User: An aspartate on one of the target's strands meets two nanobody loops at once. The target is the serine-protein kinase RsbW from Ignavibacteria.

Target sequence: MKIREYKILSDYKEVTPVCKSIRLFCLKEDFNTSDCNEVEICLIEALNNIIRHAYKEDFTKNIEIDVKISGSDLEIRLTDTGIPRKNFSKPKLEFDPKDIENLPEGGMGLYIIDQLMDEIFYNTNNGVNIFYMKKRFSKPAAV

Starting nanobody: QVQLVESGGGLVQPGRSLRLSCAASGYTISNVKVAWYRQAPGKQRELVASITIFGSTNYADSVKGRFTISRDNGKNTVYLQMNSLKPEDTAVYYCNVRARDYWGQGTQVTVSS

Computed backbone of the complex, before any changes:
Amino acid sequence: MKIREYKILSDYKEVTPVCKSIRLFCLKEDFNTSDCNEVEICLIEALNNIIRHAYKEDFTKNIEIDVKISGSDLEIRLTDTGIPRKNFSKPKLEFDPKDIENLPEGGMGLYIIDQLMDEIFYNTNNGVNIFYMKKRFSKPAAV
Amino acid sequence: QVQLVESGGGLVQPGRSLRLSCAASGYTISNVKVAWYRQAPGKQRELVASITIFGSTNYADSVKGRFTISRDNGKNTVYLQMNSLKPEDTAVYYCNVRARDYWGQGTQVTVSS
């Protein structure tokens, strides 16, 4: 079991560096490149959602990121103290990717995470919000 | 202890319908992807359908338009509605939770005149 903990400002400039660091952590654990790319995509979407909606672009706030790798399992917990998400369910909208004027706003991030992750949940308790994602990778090939 | 228990299989004639259930106990499945797989004798297990946490569905080409996966989180259960059954749908059907690599025992579906 291997753990990485991060604390970043809720600022878009901090998203890319931390997501790259976590992607590299996954690669060092011999997860395939495609799965690591999917983790990076989901993490970017989740962090941008916190910055934009939980903290309303107050870049002085903090996001805590806890990453755990156990065997083939990657677990990520994002902790914020911002405005809780009210509609954490069924962002499932049928959309036509050719019709960019009708793409669902805000729901695109959760839709992508729902497609790529194996487990997700969201809890709010006493002003603390936790967003949880888990991806189970294919067993690393012993090559 | 976690159990996934499939039920609803049986022997039916071609063109008929069956509804499979996957009931989970000891584990809440509302937060995980669930899939149905099938395995015919002498063949590899294949994905039939899957449903995401937020209800997006995916189907194997051979069952599209005939099979429907759904979930009832209140009953901690996932369903596979199988319409217009064909002899080539004959298999043992398994439900699976990928996040934990949980599998049911399987339920036999036989489509035969």
């Amino acid at each position: 079991m291997k753990i990485r903990e991060y604390k970043i400002l809720s600022d878009y400039k901090e998203v890319t560096p931390v997501c790259k660091s976590i992607r590299l952590f996954c690669l060092k654990e011999d997860f395939n490149t495609s799965d690591c790319n999917e983790v990076e995509i989901c993490l970017i979407e989740a962090l941008n959602n916190i910055i934009r909606h939980a903290y309303k672009e107050d870049f002085t706030k903090n996001i805590e990121i806890d990453v755990k790798i156990s065997g083939s399992d990657l677990e990520i917990r994002l902790t914020d103290t911002g405005i809780p998400r009210k509609n954490f369910s069924k962002p499932k909208l049928e959309f036509d990717p050719k019709d960019i004027e009708n793409l669902p706003e805000g729901g695109m991030g959760l839709y992508i995470i729902d497609q790529l992750m194996d487990e997700i949940f969201y809890n709010t308790n006493n002003g603390v919000n936790i967003f949880y994602m888990k991806k189970r990778f294919s067993k690393p090939a012993a090559v | 202890q976690v159990q996934l228990v499939e039920s609803g299989g049986g022997l039916v004639q071609p063109g008929r319908s069956l509804r499979l259930s996957c009931a989970a106990s000891g584990y809440t499945i509302s937060n995980v992807k669930v899939a149905w797989y099938r395995q015919a004798p002498g063949k590899q297990r294949e994905l039939v359908a899957s449903i995401t946490i937020f209800g997006s569905t995916n189907y194997a080409d051979s069952v599209k338009g005939r099979f429907t996966i759904s979930r009832d989180n209140g009953k901690n259960t996932v369903y596979l509605q199988m319409n217009s059954l064909k002899p080539e749908d004959t298999a043992v059907y398994y439900c699976n939770v990928r996040a934990r690599d949980y599998w049911g025992q399987g339920t036999q579906v036989t489509v035969s005149s």

How do they fit together?

Advisor: That aspartate, Asp118, meets the nanobody's Lys33 in CDR1 and Arg98 and Ala99 in CDR3, numbering sequentially along each chain. CDR2 covers the target's helical Asp114 and Gln115. Nothing here is measured: all structures and binding effects come from a model. Each mutant alters the nanobody and is compared with the template, the best design so far.

User: Is glutamate in place of Arg98 a gain, a loss or neutral?

Advisor: A predicted loss. Arginine forms a salt bridge with the target's Asp118 and a hydrogen bond to its Arg136 backbone. Glutamate loses both and probably repels Asp118.

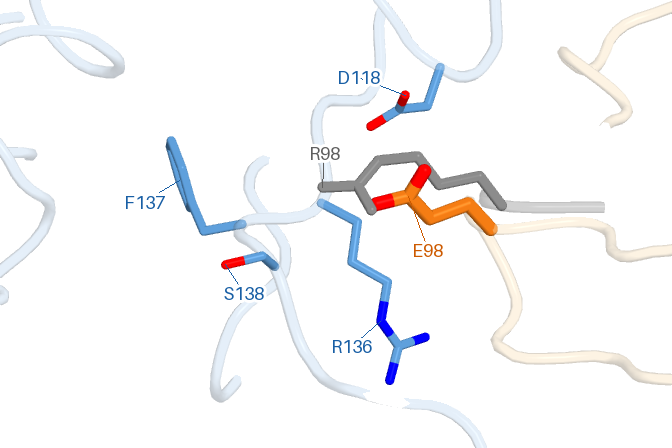
Glutamate in place of Arg98 near Asp118 and Arg136, with the old side chain gray, the new orange and target residues blue. The close-ups each come from a single predicted structure, whose polar contacts are dashed; the text goes by what most predictions agree on, which may be fewer bonds.

User: Do methionine in place of Thr52 and tyrosine in place of Arg98 leave binding unchanged?

Advisor: No, predicted binding drops sharply. The mutant has no reliable pose. Threonine's hydrogen bond to the target's Asp114 and arginine's salt bridge are both at stake, so neither substitution can be singled out.

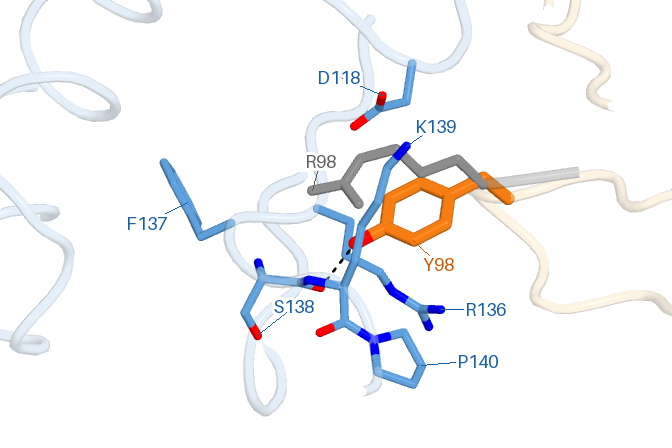
Tyrosine in place of Arg98 near the target's Asp118 and Arg136.

User: Does lysine in place of Arg98 make a poorer binder?

Advisor: No, a better one in the prediction, and it becomes the template. Lysine keeps arginine's contacts, adding only a nearby like charge, the target's Lys135. The contacts do not explain the gain.

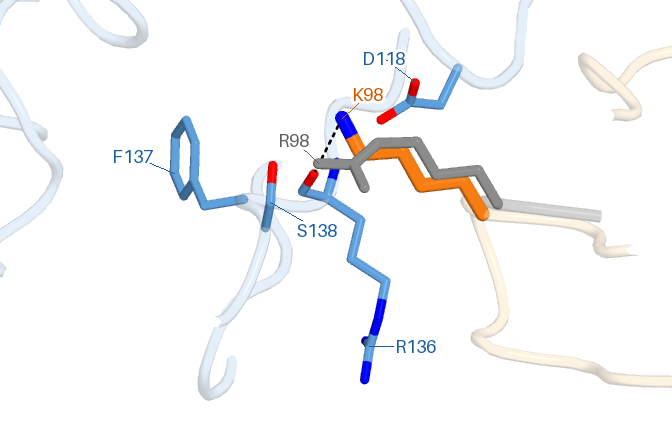
Lysine in place of Arg98 near the target's Asp118 and Arg136.

User: How would you label threonine in place of Phe54 with leucine in place of Arg100?

Advisor: A large predicted loss. The CDR2 phenylalanine rests against the target's Phe88 through Pro91, Leu110, Asp114 and Ile120; threonine reaches only Pro91 and Asp114. Leucine forfeits a salt bridge to the target's Glu119. Both changes may outweigh the mutant's new hydrogen bonds.

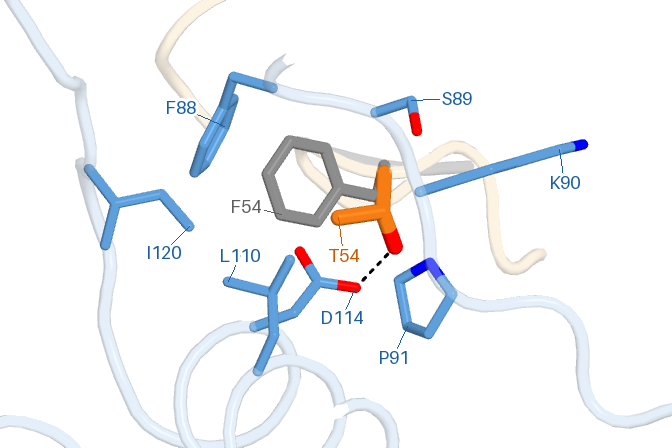
Threonine in place of Phe54 near the target's Pro91, Leu110 and Asp114.

User: Is binding unchanged with histidine in place of Thr52 and glutamine in place of Lys98?

Advisor: No, it is expected to fall steeply. The model cannot place this mutant with confidence. Losing the hydroxyl at the target's Asp114 and the charge at Asp118 plausibly weakens two anchors together.

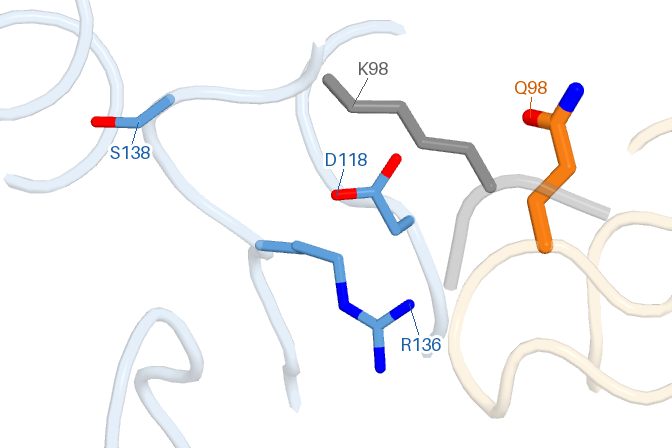
Glutamine in place of Lys98 near the target's Asp118 and Arg136.

User: Do arginine in place of Ala99 and tyrosine in place of Asp101 give a poorer binder?

Advisor: Yes, far poorer in the model. The template's alanine sits against the target's Asp118, its backbone bonded to Lys134, while its aspartate touches Arg136. Larger side chains may crowd CDR3, but no dependable pose confirms this.

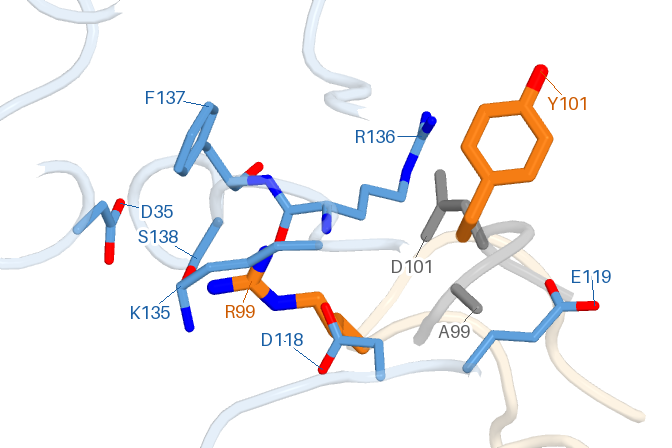
Arginine in place of Ala99 and tyrosine in place of Asp101, overlaid on the earlier pose near the target's Asp118 and Arg136.

User: Gain, loss or neutral for tyrosine in place of Asn31?

Advisor: A computed loss. This CDR1 position keeps its backbone hydrogen bond to the target's Ile120, and the ring also meets Phe121, so the contacts leave the loss unexplained.

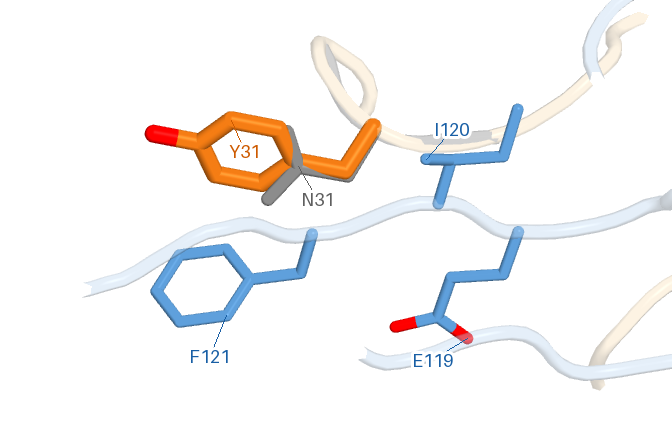
Tyrosine in place of Asn31 near the target's Ile120 and Phe121.

User: Does binding hold steady with phenylalanine in place of Val32 and serine in place of Thr52?

Advisor: No, predicted binding falls a long way. Phenylalanine still touches the target's Glu119; serine bonds to Asp114 but lacks threonine's packing. The nanobody's Lys33 and Phe54 lose contacts too, suggesting that the loops shift.

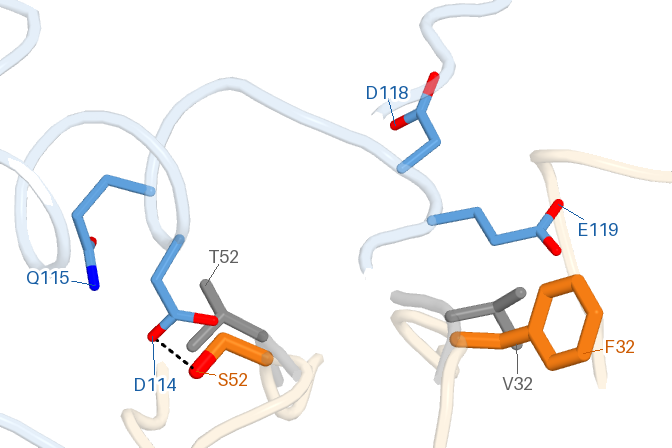
Phenylalanine in place of Val32 and serine in place of Thr52 near the target's Glu119 and Asp114.

User: Is the mutant with isoleucine in place of Asn31 and alanine in place of Ile53 poorer?

Advisor: Yes, much poorer by prediction. Both backbone bonds survive, isoleucine adds contact with the target's Glu119 and Phe121, and alanine still touches Ile120. Alanine may fill that spot less well, but the cause is unclear.

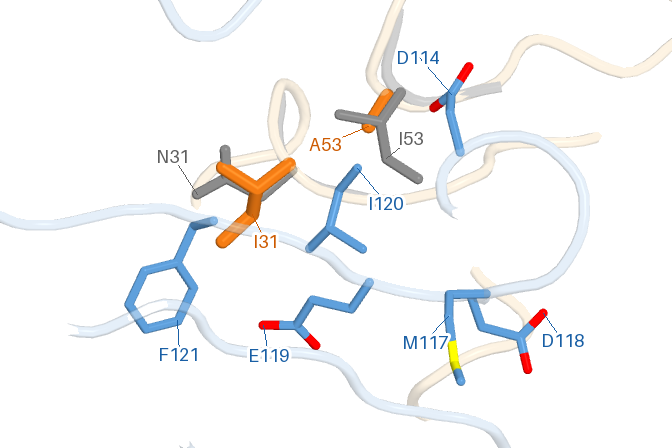
Isoleucine in place of Asn31 and alanine in place of Ile53 near the target's Ile120 and Phe121.

User: Classify histidine in place of Arg100 with valine in place of Asp101.

Advisor: A large modelled loss. A hydrogen bond replaces the salt bridge to the target's Glu119, and valine touches Arg136 without aspartate's complementary charge. Either could contribute.

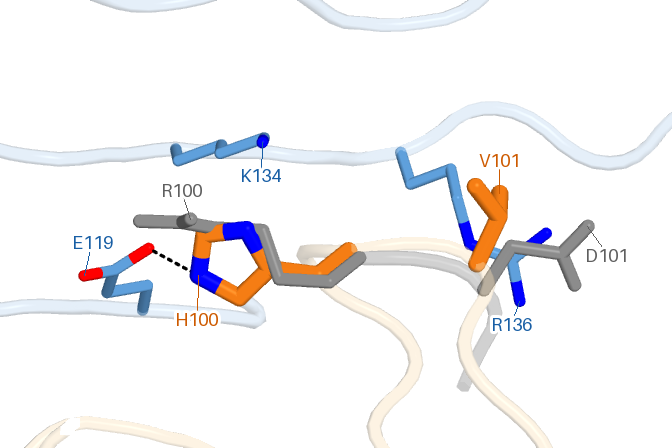
Histidine in place of Arg100 and valine in place of Asp101 near the target's Glu119 and Arg136.

User: Do methionine in place of Gly55 and glutamate in place of Asp101 leave binding as it is?

Advisor: No, predicted binding goes down. Methionine, like glycine, only grazes the target's Lys90. Glutamate gains a salt bridge to Arg136, but the nanobody's Lys98 loses its bond to that residue's backbone, perhaps a poor trade.

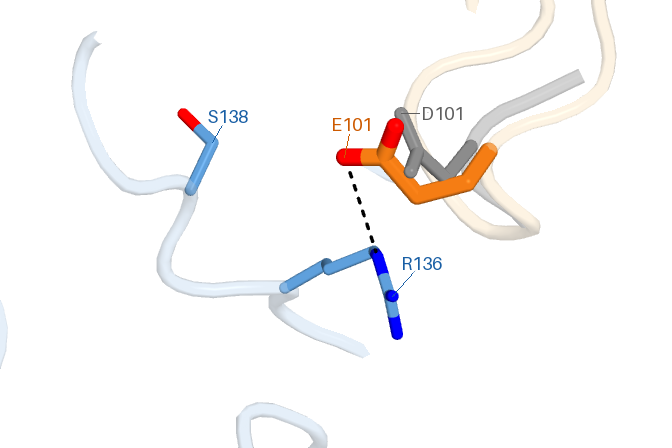
Glutamate in place of Asp101 near the target's Arg136.

User: Do valine in place of Ile53 and arginine in place of Lys98 weaken binding?

Advisor: No, the predictions are about equivalent, and the template stays. Valine keeps the contacts with the target's Asp114 and Ile120, and arginine bridges to Asp118 as lysine does. Opposing effects could be cancelling.

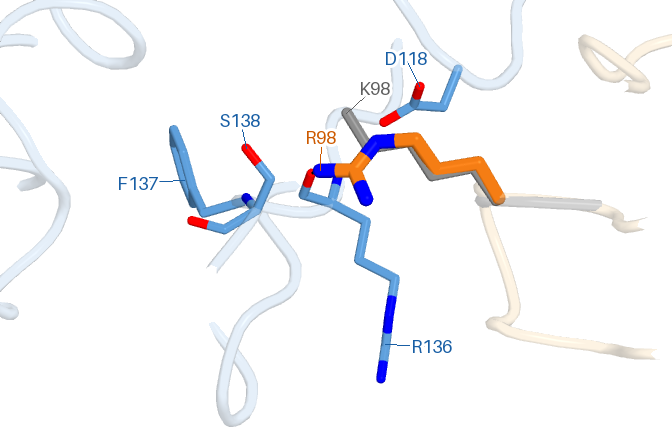
Arginine in place of Lys98 near the target's Asp118 and Arg136.

User: What label fits arginine in place of Lys33 with lysine in place of Asn58?

Advisor: A predicted gain, and both enter the template. Lys33's side chain bonds to the target's Gln115 backbone; arginine's broad guanidinium reaches the backbones of Asp114, Gln115 and Met117 and forms a salt bridge with Asp118. Lys58 merely brushes Gln115. Arginine is the likelier cause, though it is not tested alone.

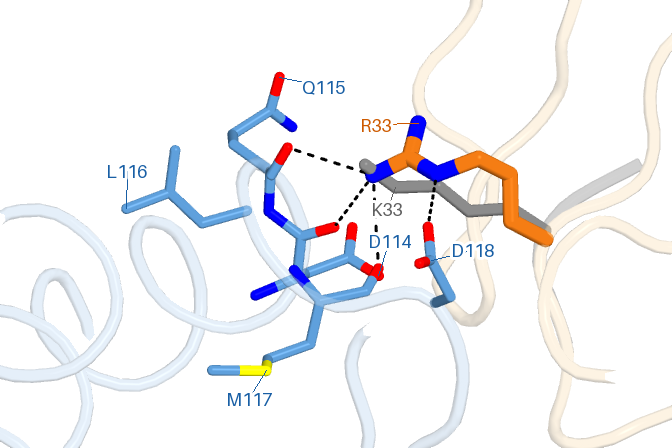
Arginine in place of Lys33 near the target's Asp114, Gln115, Met117 and Asp118.

User: Is binding unaffected by leucine in place of Asn31 and arginine in place of Gly55?

Advisor: No, it drops heavily in the model, with no trustworthy pose. Asparagine lies against the target's Ile120 and Phe121, while glycine skims Lys90 and Asp114. Which substitution matters is unresolved.

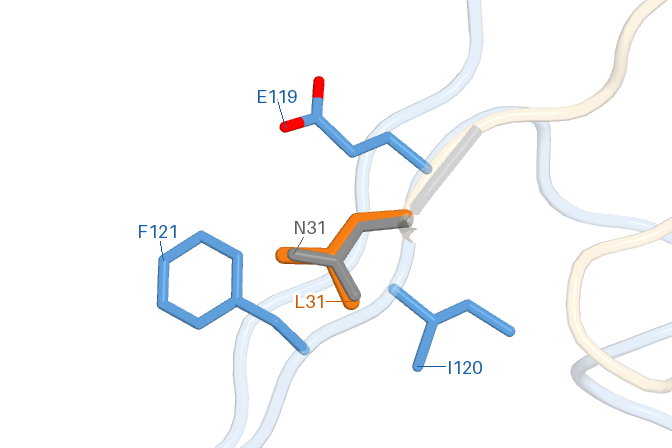
Leucine in place of Asn31, overlaid on the earlier pose near the target's Ile120 and Phe121.

User: Do glycine in place of Arg33 and asparagine in place of Gly55 make a poorer binder?

Advisor: Yes, a far poorer one as computed. Position 33 retains only its backbone bond to the target's Asp118, and asparagine hardly reaches Lys90. The nanobody's Lys98 also loses its hydrogen bond. Removing arginine's network probably dominates.

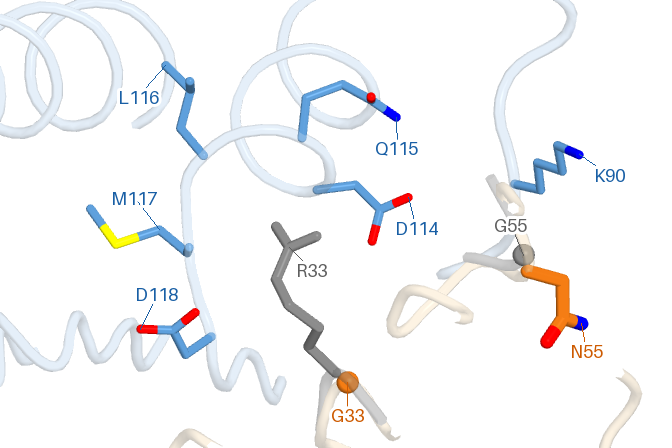
Glycine in place of Arg33 and asparagine in place of Gly55 near the target's Asp118 and Lys90.

User: Gain, loss or neutral for leucine in place of Ser56 with glutamate in place of Asp101?

Advisor: A predicted loss. Leucine trades serine's hydrogen bond to the target's Gln115 for packing against Tyr111 and Gln115. Glutamate again bridges to Arg136, without a net benefit for the pair.

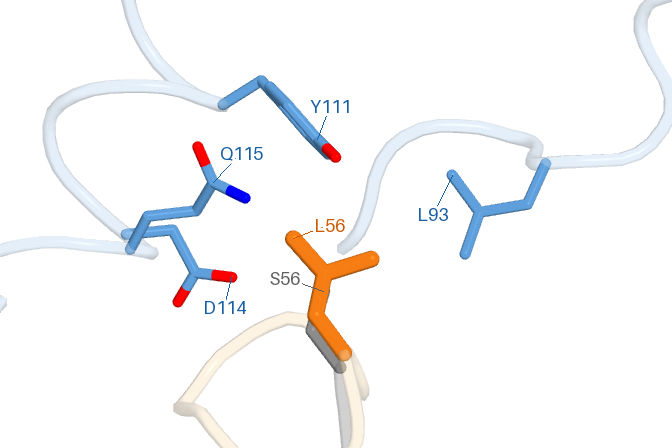
Leucine in place of Ser56 near the target's Tyr111 and Gln115.

User: Do valine in place of Ile53 and glutamate in place of Arg100 leave binding unchanged?

Advisor: No, predicted binding goes up, and both are kept. Valine loses contact with the target's Glu119 but holds Asp114 and Ile120. In this template, Arg100 faces the like-charged Lys134; glutamate forms a salt bridge there, despite lying near Glu119. That may explain the gain, though valine could contribute.

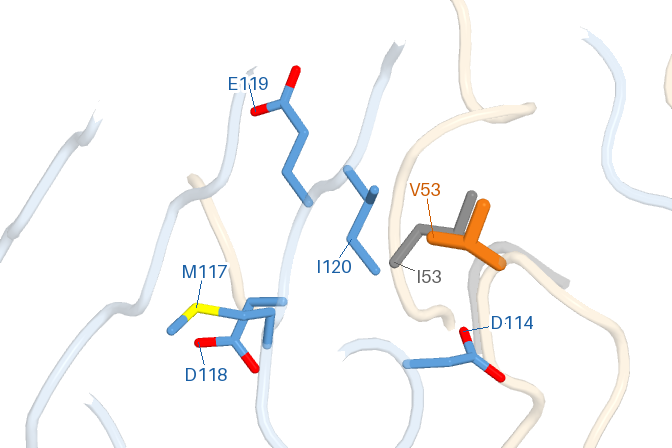
Valine in place of Ile53 near the target's Asp114, Glu119 and Ile120.

User: Which design is best overall, and what does this target want?

Advisor: This latest mutant, carrying Arg33, Val53, Lys58, Lys98 and Glu100. It is predicted to bind far better than the start, with a confidently modelled interface.

Final sequence: QVQLVESGGGLVQPGRSLRLSCAASGYTISNVRVAWYRQAPGKQRELVASITVFGSTKYADSVKGRFTISRDNGKNTVYLQMNSLKPEDTAVYYCNVKAEDYWGQGTQVTVSS

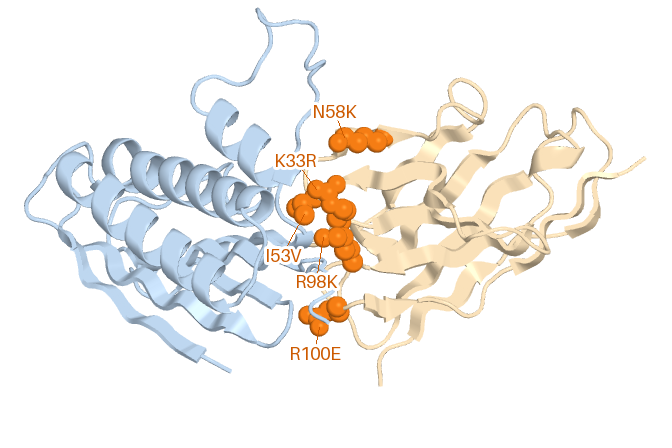
The final complex, target pale blue and nanobody pale orange, with side chains that differ from the start as orange spheres.

The predictions favor two positive side chains around the target's Asp118: arginine at nanobody position 33, which also bonds to nearby backbone, and lysine, or possibly arginine, at 98. In CDR2 they favor Thr52 at the target's Asp114, valine or isoleucine at 53 against Ile120, aromatic Phe54 against Leu110, and Ser56 bonding to Gln115. In CDR3 they favor small Ala99, Glu100 facing the target's Lys134, and Asp101 beside Arg136.

They argue against negative charge at nanobody position 98, hydrophobic replacements for Asn31, and replacing Thr52 or Gly55. Much of this rests on paired substitutions, so individual preferences remain tentative, and extra contacts alone do not ensure better predicted binding.